# Nanobody edits at the interface with a KTSC domain protein

The target was a KTSC domain-containing protein from Sphingomonadaceae.

Target sequence: MIDRIGYDDDTGILSISFRDSGKYLYHEVPAVIFEAFCQALSAGTFFNERIKDRFRCVRDPERRRFGPNA

Starting nanobody, numbered sequentially along the chain: EVQLVESGGGLVQPGGSLTLSCAASGFSIKNKRMAWYRQAPGKKRELVAGILNEGNIEYMDSVKGRFTISRDNAKNSVYLQMNSLRAEDTAVYYCATMLAYLDPETGLRIAEFLWGQGTLVTVSS

Predicted structure:
Amino acid sequence: MIDRIGYDDDTGILSISFRDSGKYLYHEVPAVIFEAFCQALSAGTFFNERIKDRFRCVRDPERRRFGPNA
Amino acid sequence: EVQLVESGGGLVQPGGSLTLSCAASGFSIKNKRMAWYRQAPGKKRELVAGILNEGNIEYMDSVKGRFTISRDNAKNSVYLQMNSLRAEDTAVYYCATMLAYLDPETGLRIAEFLWGQGTLVTVSS
């Protein structure tokens, strides 16, 4: 389930935060795709049909925060 | 502060009807996609209906012809008319939208889901 999305207009990088899977970065994403994503009736359906397998994807290296615990 | 508040849930017999309401505060629903989701016990939350405007409405297959989503921008509210209710329609119903903003620290355009607290609909004999 998608919790939030972010878009960098300068780099064309679309970030997607999944509730259970962490954060992924999609490269070379046109701004119109982000704008359409925000308007989609189903974010999950939009992702599967328009984003997944259409843009190069890498996992965000800062996806986890954990400290040394006591 | 932005919020969505659902109301109108309750206990109803099979074949009955209910109208759910969702009042938005802290932002305008005008030109925003609004949606109803539901979550039955032990199941994942699923999209029931979405509306951008009168010509752009979507329903899940199992509710088509029985449920009607509508909006009233002047009252900043969204509605779900539920007719011919069935036991499988029993769930907590949530109003939702995606809110977009500019993050001043990163310069990124952000969109996040905003959820209401939910209203329980129970369809039982």
């Amino acid at each position: 389930m998608i919790d939030r999305i972010g878009y960098d207009d300068d780099t064309g990088i679309l970030s997607i935060s999944f509730r259970d899977s962490g954060k992924y970065l999609y490269h070379e994403v046109p701004a119109v795709i982000f704008e359409a994503f925000c308007q989609a009736l189903s974010a999950g359906t939009f992702f599967n049909e328009r984003i997944k397998d259409r843009f190069r994807c890498v996992r965000d290296p800062e996806r986890r925060r954990f400290g040394p615990n006591a | 502060e932005v919020q969505l508040v659902e109301s109108g849930g309750g206990l109803v017999q099979p074949g009955g009807s209910l109208t759910l309401s969702c009042a938005a505060s802290g932002f305008s629903i005008k030109n925003k996609r609004m949606a109803w989701y539901r979550q039955a016990p032990g199941k994942k939350r699923e999209l029931v209906a979405g509306i951008l405007n009168e010509g752009n409405i979507e329903y899940m297959d199992s509710v088509k012809g029985r449920f009607t989503i509508s909006r009233d921008n002047a009252k900043n509210s969204v509605y779900l008319q539920m007719n011919s209710l069935r036991a499988e329609d029993t769930a907590v119903y949530y109003c939702a939208t995606m809110l977009a903003y500019l993050d001043p620290e990163t310069g990124l355009r952000i969109a996040e889901f905003l959820w209401g607290q939910g209203t329980l609909v129970t369809v039982s004999s």

All structures and effects on binding were computed predictions, not measurements.

## CDR2 and CDR1 at target residues 39–41

The first step made the edit I51T in CDR2 of the binder, where I51 only grazed target L41. The edit was predicted to be neutral, and the starting design remained the template, the running best on which each edit was made. Threonine stayed just as marginal to L41, which suggests that this side chain contributed little directly.

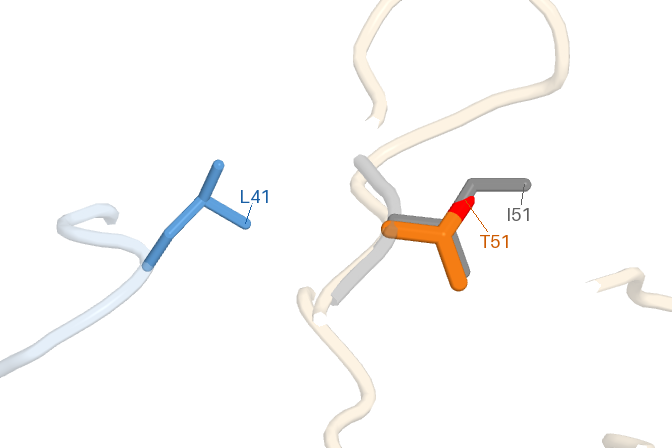
I51T beside target L41, with the old side chain in gray, the new one in orange and target residues in blue. Here and below, any dashes link polar atoms that lie close in one sampled model; the discussion ignores those that don't recur across predictions.

R33P replaced a CDR1 arginine that lay against target Q39, A40 and L41 and hydrogen-bonded to the A40 backbone. Computed binding went up sharply, and this design became the template. Proline kept only the Q39 contact, and binder M98 lost its contact with target C38. Since contacts were only lost, they do not explain the gain; a compact, rigid residue may have fitted this edge of the target better than a long, charged one.

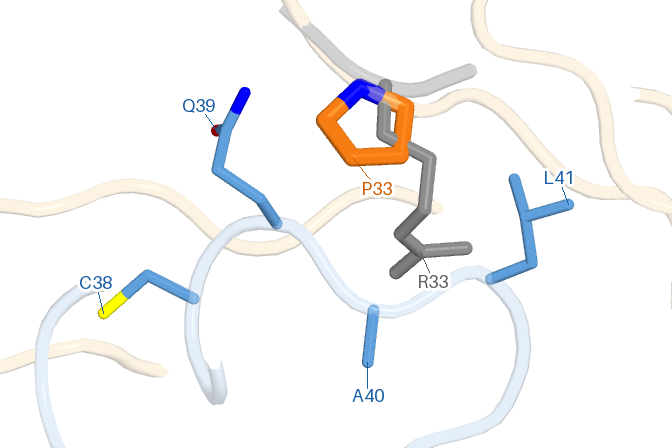
R33P with target C38, Q39, A40 and L41.

## CDR3 along the target strand

In CDR3, F113L changed a residue that touched target I2 and A43 and shared a backbone hydrogen bond with D3. The variant ranked about level with the template and was not kept. Leucine gave up the I2 and A43 contacts but preserved the hydrogen bond, so backbone pairing probably mattered more here than the aromatic ring.

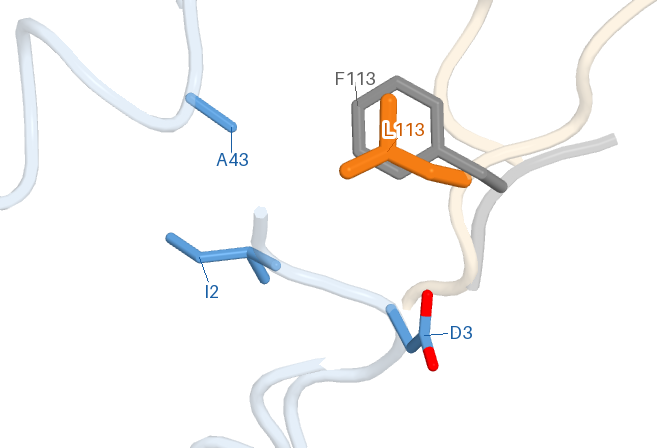
F113L with target I2, D3 and A43.

I110V shortened a binder side chain that rested against target R4. Computed binding was essentially unchanged, and I110 was retained. Valine still reached R4, so the extra carbon of isoleucine appeared dispensable.

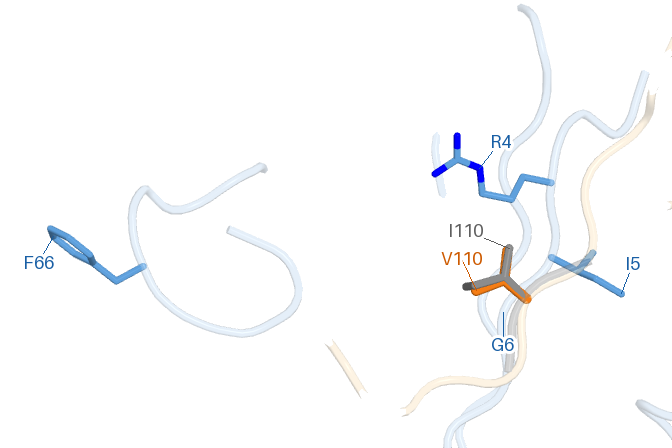
I110V near target R4, I5, G6 and F66.

The next step, A111L, enlarged a CDR3 residue that met target I5 through both packing and a backbone hydrogen bond. It was predicted to boost binding and joined R33P in the template. Leucine kept both interactions and reached F34, F37 and C38 on the target helix. Binder M98 moved from target I5 to A43, while binder P33 and Y37 gained contacts with target A40 and M1, respectively. Leucine plausibly suited the hydrophobic pocket between strand and helix, although the surrounding adjustments may also have contributed.

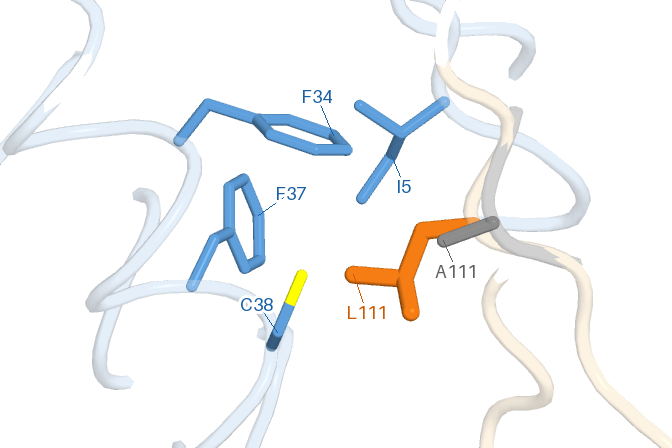
A111L among target I5, F34, F37 and C38.

## CDR2 and CDR3 around the target helix and strand

N53A removed the amide of a CDR2 asparagine that had no consistent contact with the target. The predicted effect was strongly negative, and the edit was discarded. Alanine lay at the fringe of target Q39, and binder L52 settled against target L41, but binder Y37, L47 and M98 lost their contacts with target M1, S42 and A43, respectively. Such scattered changes suggest that the asparagine supported the loop shape, and through it the seating of the whole nanobody.

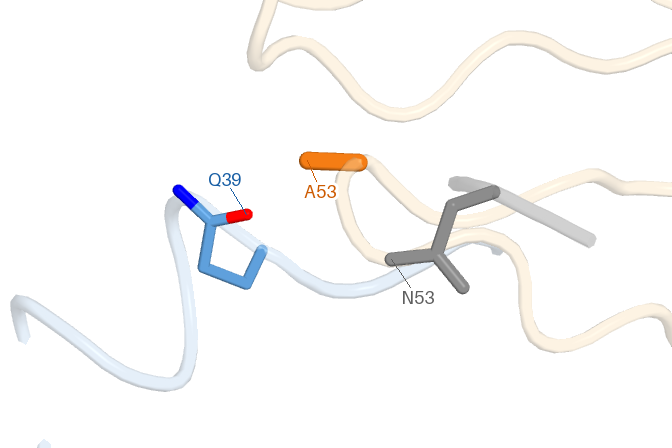
N53A near target Q39, with the old binder laid onto the new pose.

A100L lengthened a CDR3 side chain that only brushed target C38. Predicted binding held steady, leaving the template as it was. Leucine made contact with target F34 and C38, while the salt bridge between binder E112 and target R4 disappeared. The added hydrophobic contact and the lost charge pair may have offset each other.

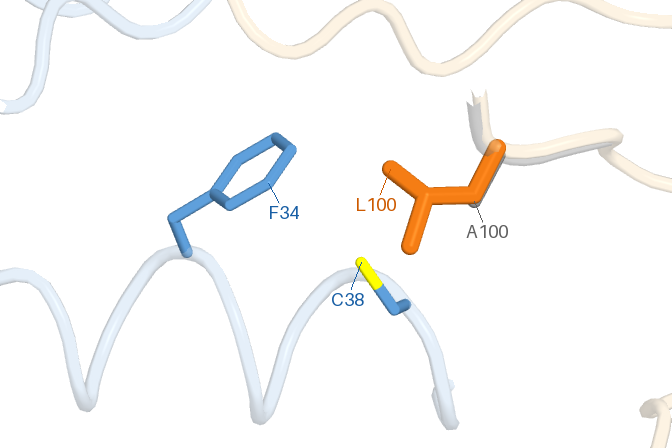
A100L with target F34 and C38.

Back in CDR2, L52T replaced a leucine in glancing contact with target Q39 and L41. This design ranked worse and was dropped. Threonine sat more firmly against L41, so the contacts do not account for the decline. A polar, β-branched residue may have been less compatible with the local loop structure.

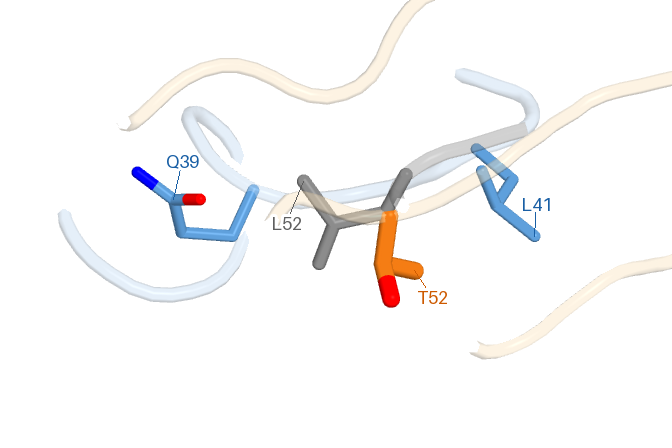
L52T beside target Q39 and L41.

I110T put a hydroxyl group at the CDR3 position where isoleucine lay along target R4. The predicted effect was negligible, and the edit was not adopted. Threonine maintained the R4 contact, and binder L108 gained one with target G6. Like isoleucine and valine, threonine is β-branched and favors strands, so shape may have counted for more than hydrophobicity.

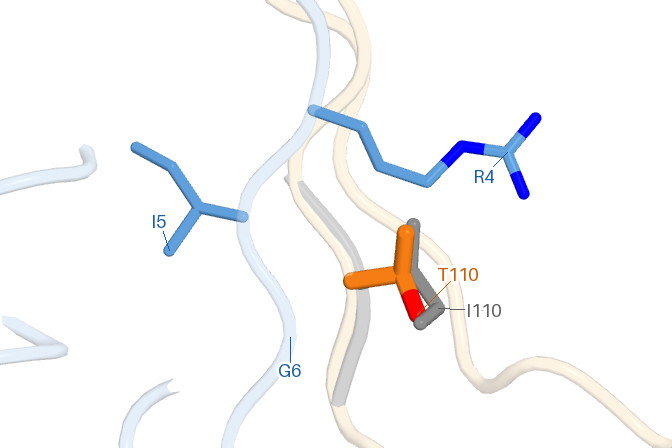
I110T with target R4, I5 and G6.

G50I added a side chain in CDR2, where glycine had scarcely reached target L41. The edit was predicted to diminish binding, so G50 stayed. Both the new isoleucine and binder P33 engaged L41, but P33 lost target Q39 and A40, and binder L47 lost target S42. The added bulk probably pushed this target loop out of its former seat.

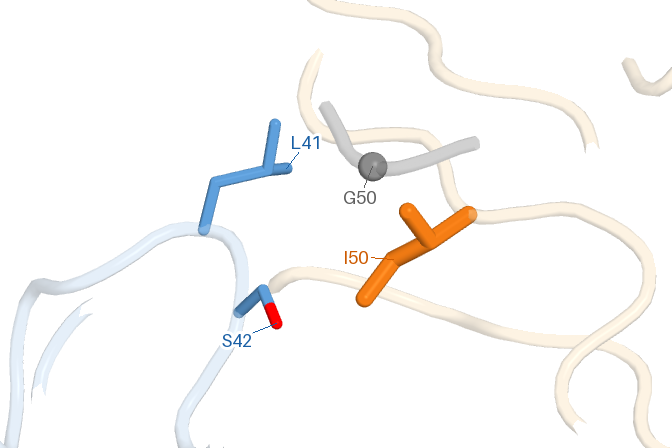
G50I with target L41 and S42.

I51F placed an aromatic ring at the next binder position, where isoleucine made only faint contact with target L41. Computed binding fell steeply, and the template was unchanged. Phenylalanine itself remained peripheral. Binder L47 and L52 closed on L41, whereas binder P33 lost target Q39 and A40 and binder Y37 lost target M1. As the smaller threonine had been tolerated, the likeliest cause was crowding within the nanobody that distorted its binding face.

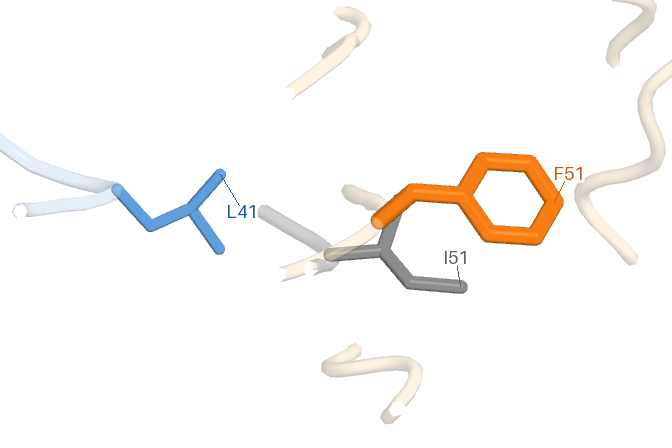
I51F beside target L41.

## The CDR3 pocket and strand, and the CDR2 rim

L111G removed the binder side chain lodged among target I5, F34, F37 and C38. The edit was predicted to be neutral, and L111 stayed in the template. Glycine kept only the backbone hydrogen bond to I5, but binder M98 left target A43 for I5 and C38. Binder P33 and E112 also lost their packing against target A40 and R4, respectively. Methionine may have compensated by covering part of the vacated pocket. Because glycine matched leucine where alanine had not, size alone cannot explain this position.

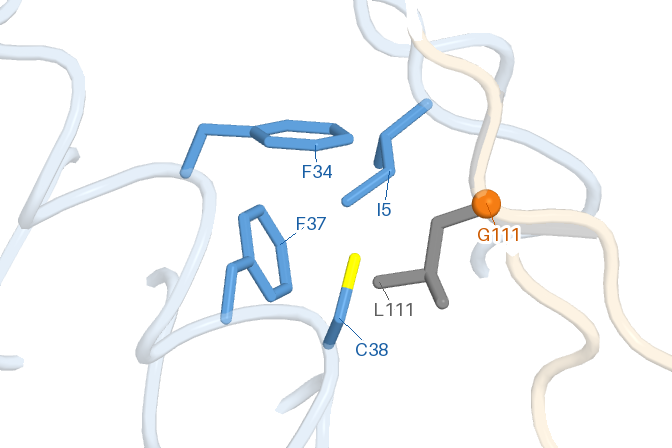
L111G among target I5, F34, F37 and C38.

In CDR2, N56G stripped the side chain from a residue that just skimmed target L41. The predicted effect was negative, and N56 was retained. Glycine stayed at the margin of L41, which binder L52 now engaged. Binder L47 and E112 lost packing against target S42 and R4, respectively, and the backbone hydrogen bond between binder F113 and target D3 disappeared. A more flexible CDR2 may have shifted the pose enough to disturb the strand pairing.

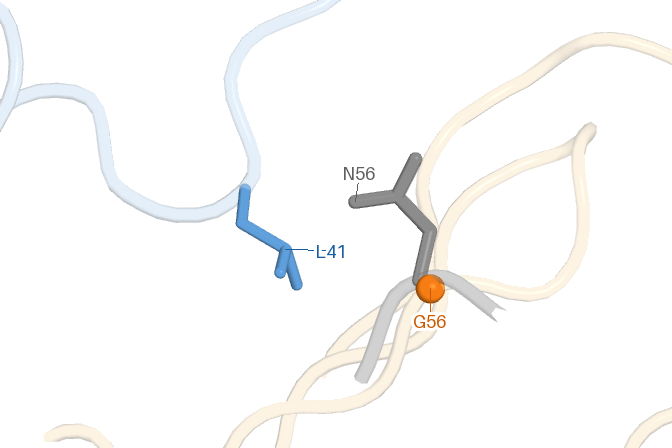
N56G near target L41.

F113R introduced a positive charge where the template's phenylalanine touched target I2, D3 and A43 and paired with the D3 backbone. The ranking hardly moved, and the edit was not carried forward. Arginine kept both D3 interactions and hydrogen-bonded to the I2 backbone, and binder P33 gained target L41. However, target A43 lost contact with binder positions 98 and 113, and binder E112 disengaged from target R4. As with leucine, the preserved backbone pairing probably explained the tolerance.

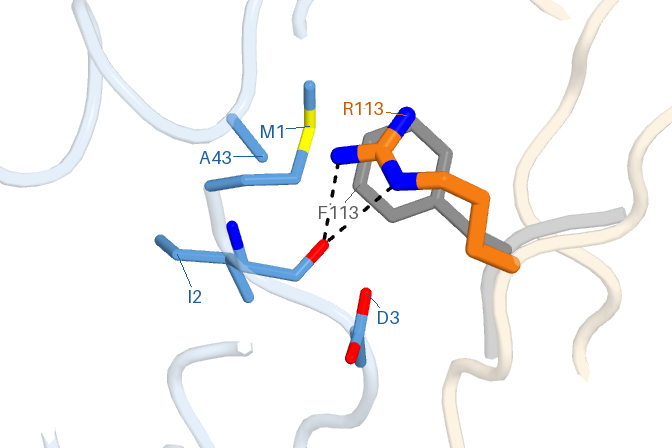
F113R with target M1, I2, D3 and A43.

I110Y exchanged the CDR3 isoleucine beside target R4 for a large aromatic residue. It was predicted to be deleterious and was rejected. Tyrosine still touched R4, but binder L108 and E112 lost packing against target Y7 and R4, respectively, and binder F113 lost its backbone bond to target D3. Given the neutral valine and threonine variants, the ring was probably too bulky for the paired strands to lie evenly.

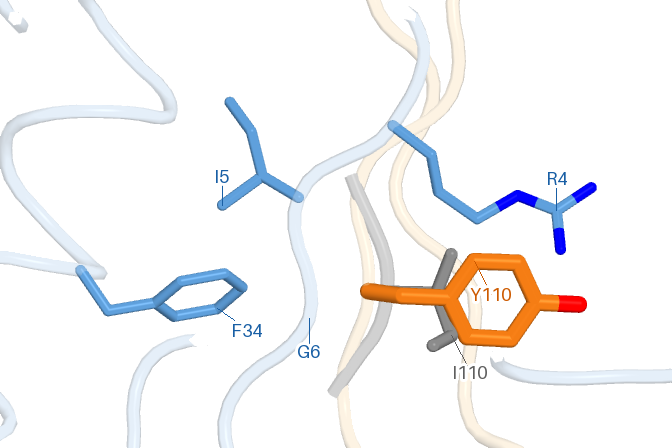
I110Y near target R4, I5, G6 and F34.

L108R altered a CDR3 leucine lying across target Y7 and D8. Computed binding stayed about the same, and the template kept leucine. Arginine preserved both contacts and formed a salt bridge with D8, while the bridge from binder E112 to target R4 was lost. Trading one charge pair for another may have left no net benefit.

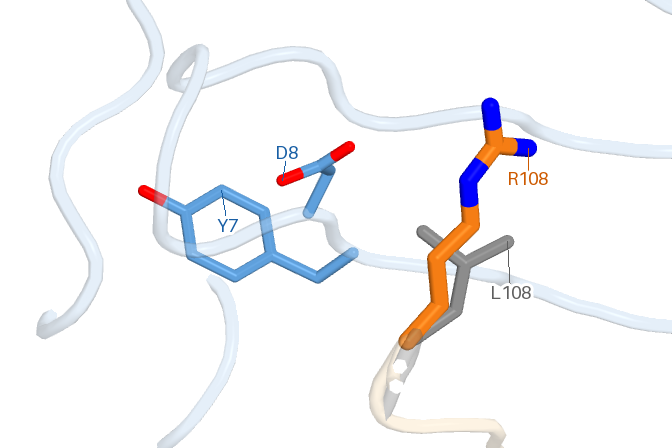
L108R with target Y7 and D8.

L111I moved the branch point of the binder side chain that contacted target I5, F34, F37 and C38. The variant ranked worse than the template and was set aside. Isoleucine reached the same residues and kept the backbone bond to I5; elsewhere, binder M98 lost target A43 and binder R109 gained packing against target E35. These similar contacts leave the result largely unexplained, although branching next to the backbone may have strained the fit in a way that leucine and glycine did not.

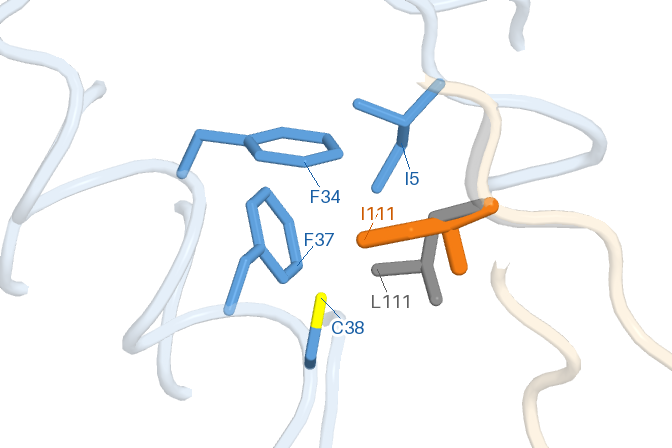
L111I among target I5, F34, F37 and C38.

## CDR2 and CDR1 beside target L41

N56I substituted a hydrophobic residue for the CDR2 asparagine at the edge of target L41. No appreciable change in binding was predicted, and the edit was not kept. Isoleucine made fuller contact with L41 without altering other contacts. Together with N56G, this suggests that having a side chain here mattered more than its polarity.

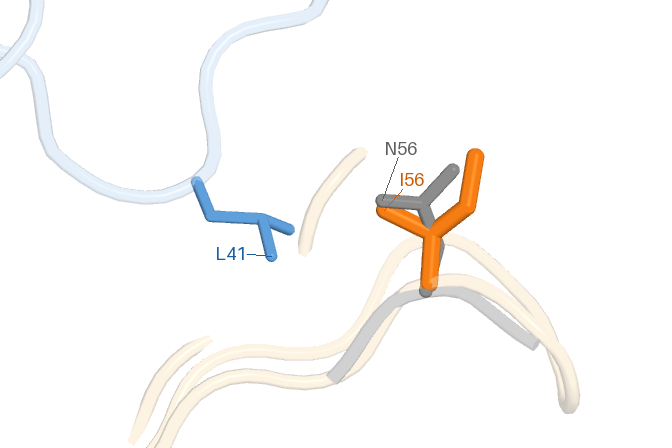
N56I beside target L41.

P33L replaced the CDR1 proline that rested on target Q39 and A40. Computed binding went down, so proline was retained. Leucine contacted target L41 instead of Q39 and A40. With both leucine and arginine ranking below proline, this position seemed to favor a compact ring or a constrained backbone over a longer side chain.

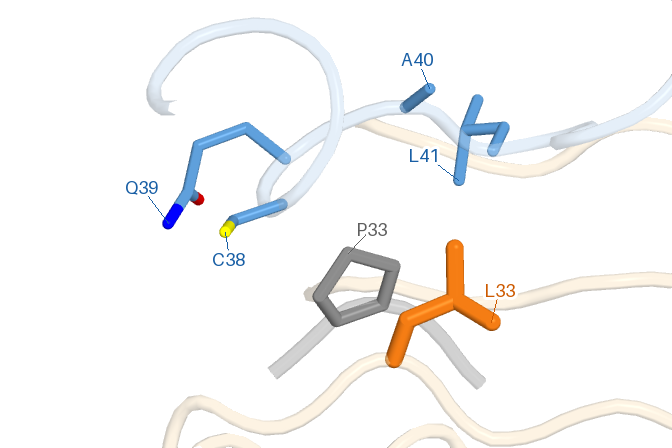
P33L with target C38, Q39, A40 and L41.

## The interface as a whole

The best design carried R33P+A111L. It ranked far better than the starting nanobody, and its interface was predicted with confidence.

Final sequence: EVQLVESGGGLVQPGGSLTLSCAASGFSIKNKPMAWYRQAPGKKRELVAGILNEGNIEYMDSVKGRFTISRDNAKNSVYLQMNSLRAEDTAVYYCATMLAYLDPETGLRILEFLWGQGTLVTVSS

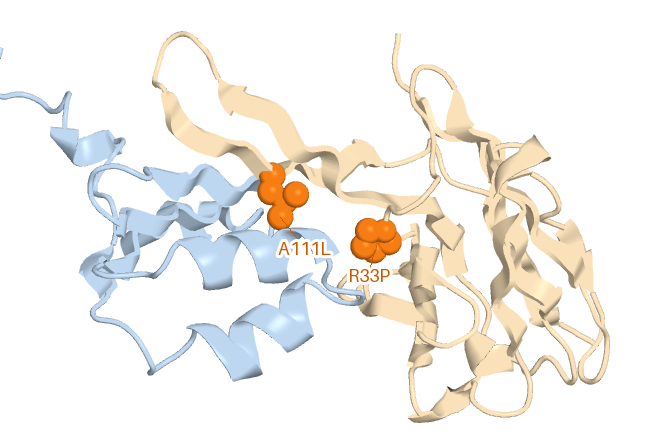
The final complex, with the target in pale blue, the binder in pale orange and the side chains of R33P+A111L as orange spheres.

The predictions favored a binder whose CDR3 paired with the target's N-terminal strand, through backbone hydrogen bonds from binder R109, L111 and F113 to target Y7, I5 and D3, respectively. Salt bridges flanked this pairing, from binder R109 to target D9 and E35 and from binder E112 to target R4. Binder Y37, R45 and W115 surrounded target M1, while binder L47, E58 and M98 met target S42, L41 and A43, respectively. These salt-bridging and supporting residues were never edited, so their side-chain preferences remain untested.

Among the edited binder positions, the predictions favored proline at 33, against target Q39 and A40, and leucine at 111, in the hydrophobic pocket, although glycine there ranked similarly. Position 110 accepted compact β-branched residues, and 108 and 113 each accepted leucine or arginine. The predictions disfavored longer side chains at 33, isoleucine at 111, tyrosine at 110, added bulk at 50 or 51, and the trimming of CDR2 by L52T, N53A or N56G. Extra contact with target L41 never improved computed binding, and it often came with losses elsewhere in the interface.